Antibody variants against a head decoration protein

The starting design is an antibody Fv that sits with its heavy chain (HC) against a helix and its light chain (LC) against neighboring strands of a head decoration protein from Thermodesulfobacteriota. All structures and binding changes here are computed predictions, not observations.

Target sequence: MPVKTESNTLSDGLKWEQDANYSRAKVTIAYHAKAPLLAVLGQVTTSGKYKPLNPAGDDGTEKAAGISLLAVDASGGDCAGVILNDDALVNMDALVWPDAITVEQKAAAIVELSALGIKAVSVA

Starting design: VH: QVQLVQSGAEVKKPGASVKVSCKASGYTFTLSLMNWVRQAPRQGLEWMGMIASNSGTTRYAQKFKDRVTMTRDTSTSTVYMELSSLRSEDTAVYYCARIDVYYPGGPMDYWGQGTLVTVSS VL: DIVMTQTPLSLSVTPGQPASISCRSSESLDIGDWGGQLYWYLHKPGQPPQLLIYLGSNLYSGVPDRFSGSGSGTDFTLKISRVEAEDVGVYYCMQILTTPYTFGGGTKVEIK

Numbering is sequential along each chain. Binder residues are marked HC or LC, and unmarked residues are the target's. HC loops cover Ala107, Val111 and Ala115, with HC Arg59 reaching Asp86 and Asp87, while LC loops meet Trp16, Leu89 and Lys119. Each variant is compared with the parent sequence, the best design so far.

What does HC p.Ser32Ala do? Predicted affinity is essentially unchanged. Serine and alanine both only graze Val111, suggesting that the hydroxyl contributes little. The parent sequence stays.

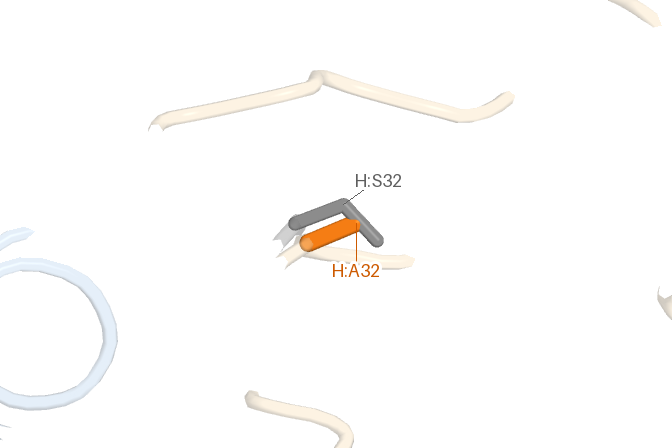
HC p.Ser32Ala is shown with the old side chain gray and the new one orange; target residues, blue in other close-ups, are too distant to appear. Dashes in these pictures mark polar contacts in a single prediction; the text follows the consensus of the predictions, so the two can differ.

How does HC p.Ala52Leu fare? It is predicted to bind far more weakly and is dropped. Alanine rests against Val111, whereas the leucine variant cannot be placed reliably on the target. There is probably too little room beside the helix for a long, branched side chain.

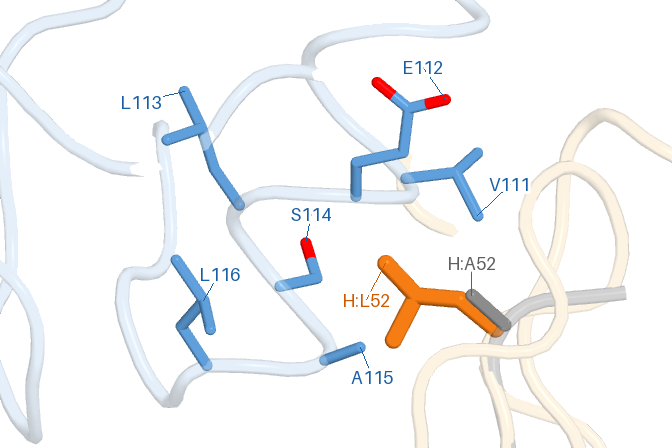
HC p.Ala52Leu is laid onto the earlier pose beside Val111, Glu112 and Ala115.

What follows from HC p.Tyr102Leu? Predicted affinity rises, and this becomes the parent sequence. Leucine keeps tyrosine's contact with Ala107. Among shifts elsewhere, HC Leu31 gains Glu104 and Ala108, while LC Ile31 loses Trp16. This nonpolar patch may prefer a side chain without a polar hydroxyl.

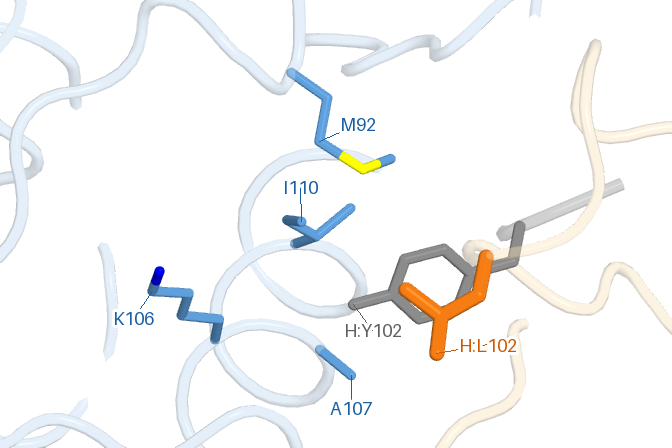
HC p.Tyr102Leu appears with Met92, Ala107 and Ile110.

Does LC p.Ile96Ser matter? It scores about level with the parent sequence and is not kept. Serine trades packing against Lys119 for a side-chain hydrogen bond to it. The backbone hydrogen bond to that lysine survives, which may explain the tolerance.

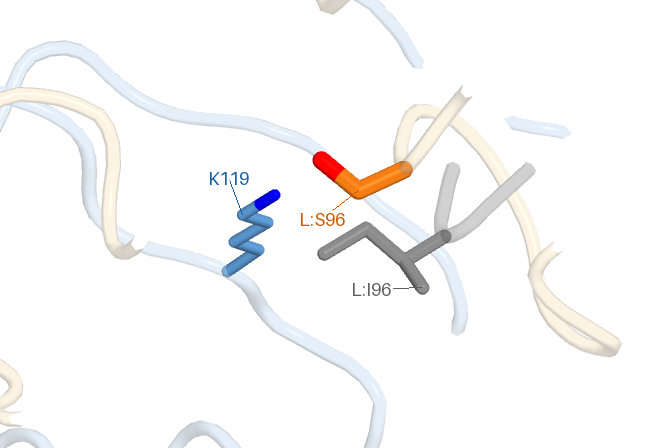
LC p.Ile96Ser is shown beside Lys119.

What about HC p.Leu102Phe? The predicted effect is neutral, so leucine stays. Phenylalanine reaches Ile110 as well as Ala107, and HC Ser55 gains packing, but HC Leu31 loses Glu104 and Ala108. Either hydrophobic side chain seems to suit this site.

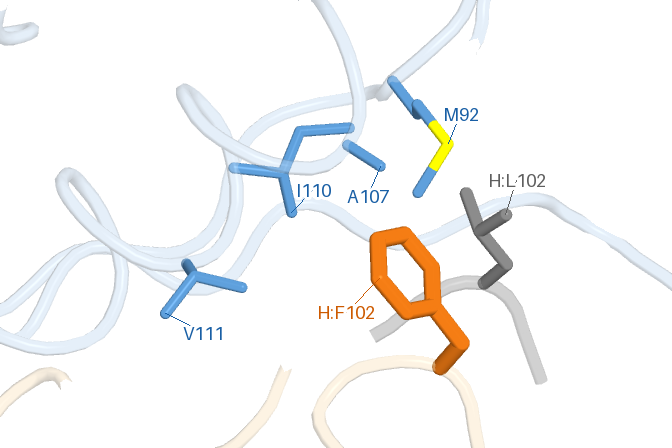
HC p.Leu102Phe is drawn with Met92, Ala107 and Ile110.

How does LC p.Gln37Tyr compare? It is predicted to bind more tightly and is carried forward. Glutamine touches Leu89 and hydrogen-bonds to Lys119; tyrosine packs against both, and HC Pro104 now meets Val123. A broad ring plausibly covers the leucine and the lysine's hydrocarbon stem well enough to outweigh the lost bond.

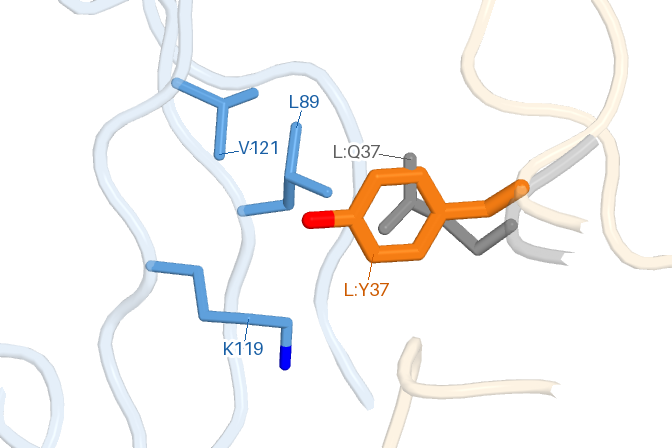
LC p.Gln37Tyr appears with Leu89, Lys119 and Val121.

What happens with HC p.Arg59Tyr? Predicted affinity falls sharply, and arginine is retained. It forms salt bridges with Asp86 and Asp87 and hydrogen-bonds to the Leu116 backbone. The variant has no dependable modelled position, but uncharged tyrosine presumably cannot replace those interactions at an acidic patch.

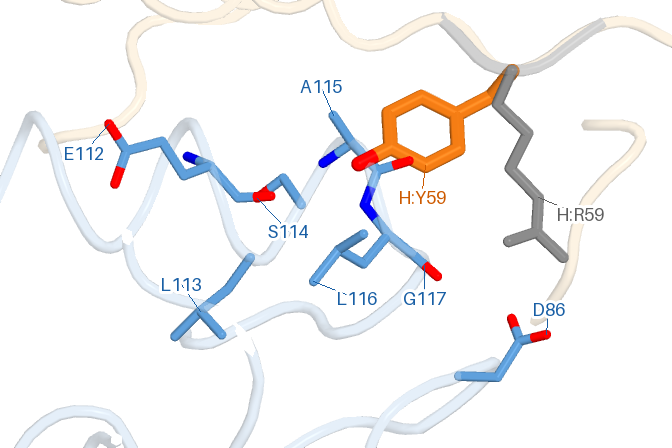
HC p.Arg59Tyr is overlaid on the earlier pose near Asp86, Leu116 and Gly117.

What comes of HC p.Leu31Ala/HC p.Arg59Ala? The pair is inferior by the score and is set aside. HC Ala31 only brushes the helix, where leucine lies against Glu104, Ala107 and Ala108. HC Ala59 gives up arginine's salt bridges and hydrogen bond, and LC Thr98 loses its bonds to Gln18 and Asp87. Either shortened side chain could be responsible.

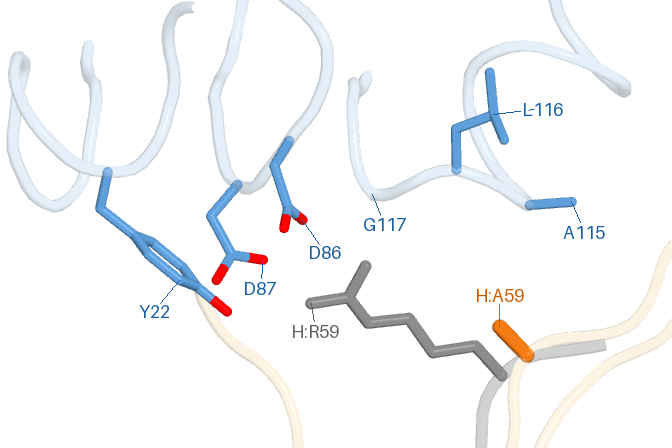
The HC p.Arg59Ala mutation is shown with Asp86, Asp87 and Leu116.

And HC p.Arg59Ser/LC p.Leu97Phe? Predicted affinity is much lower, so neither is kept. Serine scarcely reaches Ala115 and makes none of arginine's polar contacts. Phenylalanine preserves leucine's packing with Trp16 and its backbone bond to Lys119. Losing arginine is the likelier cause, though the LC mutation is not tested alone.

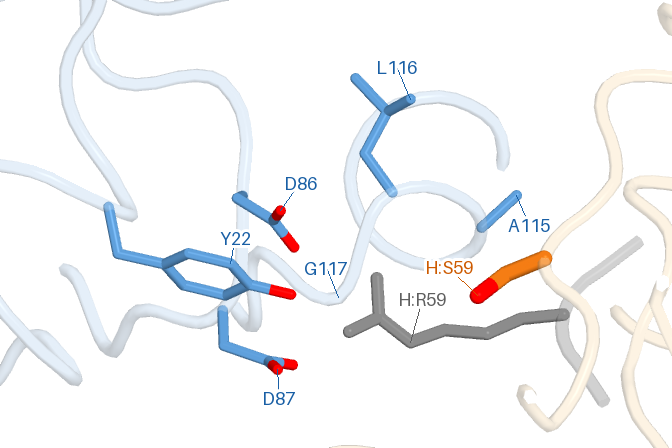
The HC p.Arg59Ser mutation is drawn with Asp86, Asp87 and Ala115.

What does LC p.Thr98Asp change? The predicted effect is negative, and threonine stays. Both residues touch Trp16 and hydrogen-bond to Gln18, but threonine also bonds to Asp87. Aspartate instead brings a negative charge close to that carboxylate, making repulsion a likely explanation.

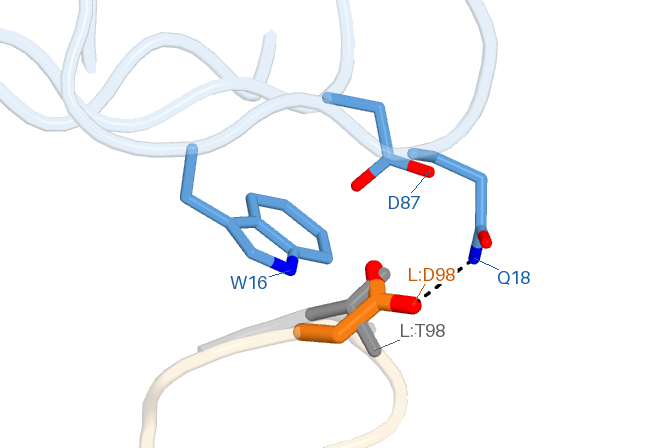
LC p.Thr98Asp appears with Trp16, Gln18 and Asp87.

How does HC p.Leu102Lys/HC p.Pro104Ser perform? It is predicted to bind more weakly and is dropped. Lysine finds no lasting partner, whereas leucine contacts Met92 and Ala107. Serine exchanges proline's packing with Val123 for a hydrogen bond to Ser114, and backbone bonds to Ser122 and Lys119 disappear elsewhere. Lost nonpolar contact and a looser loop may both contribute.

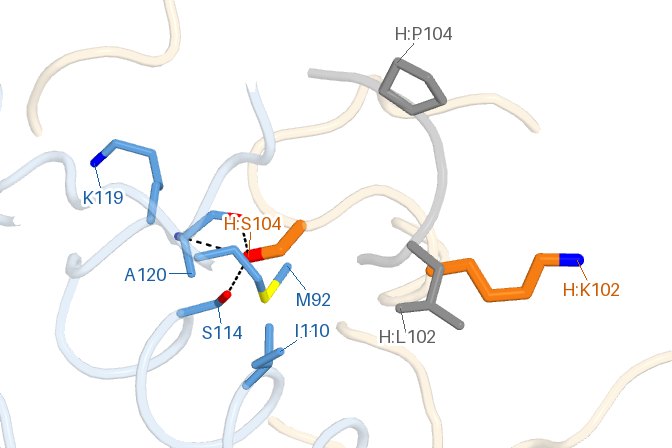
HC p.Leu102Lys/HC p.Pro104Ser is shown near Met92, Ile110 and Ser114, with the old binder laid onto the new pose.

What is the effect of HC p.Gly105Asn? This variant is far inferior by the score, so glycine remains. Its backbone hydrogen-bonds to that of Ser122, while asparagine holds no stable contact. HC Pro104 and LC Leu55 also lose Val123. Glycine may permit a close approach or loop shape that asparagine cannot match.

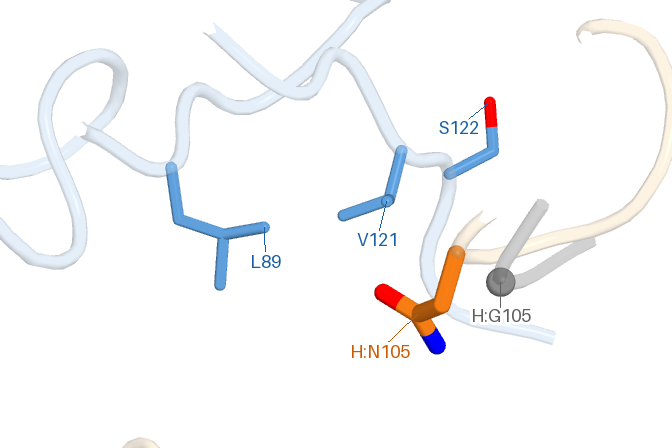
HC p.Gly105Asn is drawn with Leu89, Val121 and Ser122.

Where does HC p.Thr58Phe/HC p.Leu102Phe stand? Predicted affinity is higher, and both mutations enter the parent sequence. HC Phe102 keeps Ala107 and exchanges Met92 for Ile110, while HC Phe58, like threonine, merely skims Ala115. Nearby, HC Ser55 gains Lys63 and Glu112 and HC Thr57 gains Leu116, although HC Leu31 and HC Val101 lose some packing. HC p.Leu102Phe alone is neutral in an earlier parent sequence, so the gain may involve HC Phe58 or the combination; the contacts do not settle which.

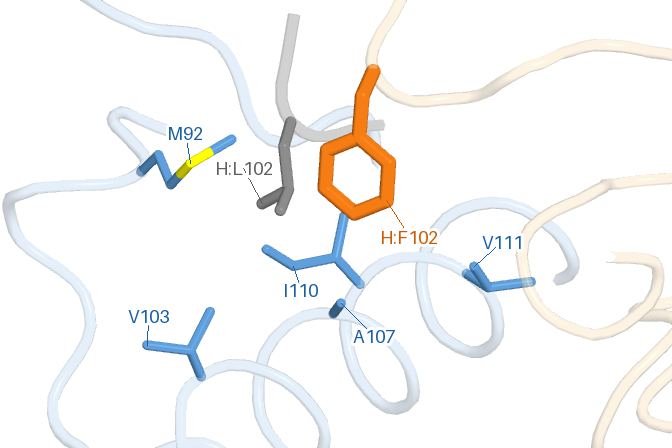
The HC p.Leu102Phe mutation appears with Met92, Ala107 and Ile110.

What does HC p.Ala52Val bring? Predicted affinity falls, and alanine is kept. Valine touches Glu112 as well as Val111, and neighboring residues gain hydrogen bonds, but HC Asn54 loses its bonds to Glu112 and the Ala108 backbone. As with leucine, added bulk seems to disturb a close fit, here less severely.

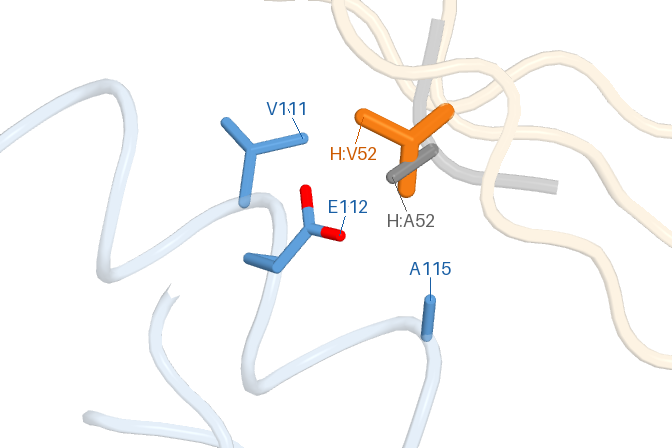
HC p.Ala52Val is shown with Val111, Glu112 and Ala115.

Does HC p.Thr57Ile make a difference? Predicted affinity holds roughly steady, and the parent sequence stands. Isoleucine keeps Ala115, loses Leu116 and picks up Lys63 and Glu112, apparently an even exchange.

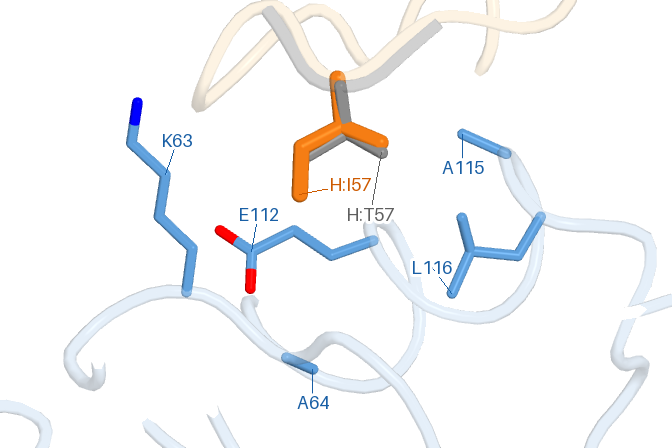
HC p.Thr57Ile is drawn with Lys63, Glu112, Ala115 and Leu116.

Which design is best overall? It carries HC p.Thr58Phe/HC p.Tyr102Phe/LC p.Gln37Tyr and is predicted to bind far more tightly than the starting design.

Final design: VH: QVQLVQSGAEVKKPGASVKVSCKASGYTFTLSLMNWVRQAPRQGLEWMGMIASNSGTFRYAQKFKDRVTMTRDTSTSTVYMELSSLRSEDTAVYYCARIDVFYPGGPMDYWGQGTLVTVSS VL: DIVMTQTPLSLSVTPGQPASISCRSSESLDIGDWGGYLYWYLHKPGQPPQLLIYLGSNLYSGVPDRFSGSGSGTDFTLKISRVEAEDVGVYYCMQILTTPYTFGGGTKVEIK

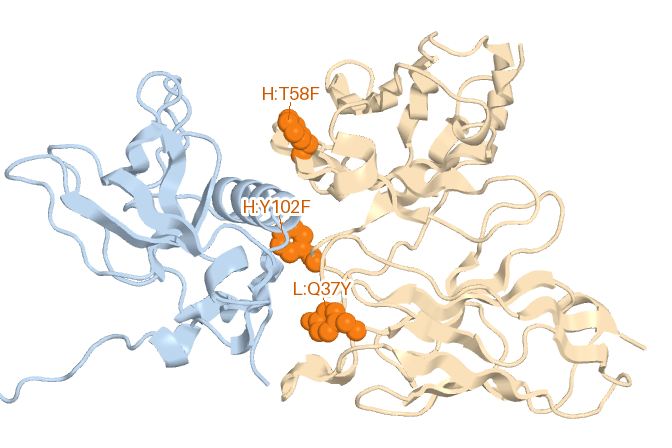
The final complex has the target in pale blue, the binder in pale orange and side chains that differ from the start as orange spheres.

What does this target want from a binder? Along the helix, the predictions favor a small alanine at HC 52 against Val111 and hydrophobic leucine or phenylalanine at HC 102 against Ala107, with phenylalanine at both HC 58 and HC 102 in the best combination. Elsewhere they favor positively charged HC Arg59 by Asp86 and Asp87, neutral LC Thr98 near that same patch, aromatic LC Tyr37 over Leu89 and Lys119, and HC Gly105 near Ser122. HC 32, HC 57 and LC 96 tolerate the mutations tried. The predictions argue against enlarging HC Ala52 or HC Gly105, replacing HC Arg59, placing negative charge beside Asp87, or making HC 102 and HC 104 polar together.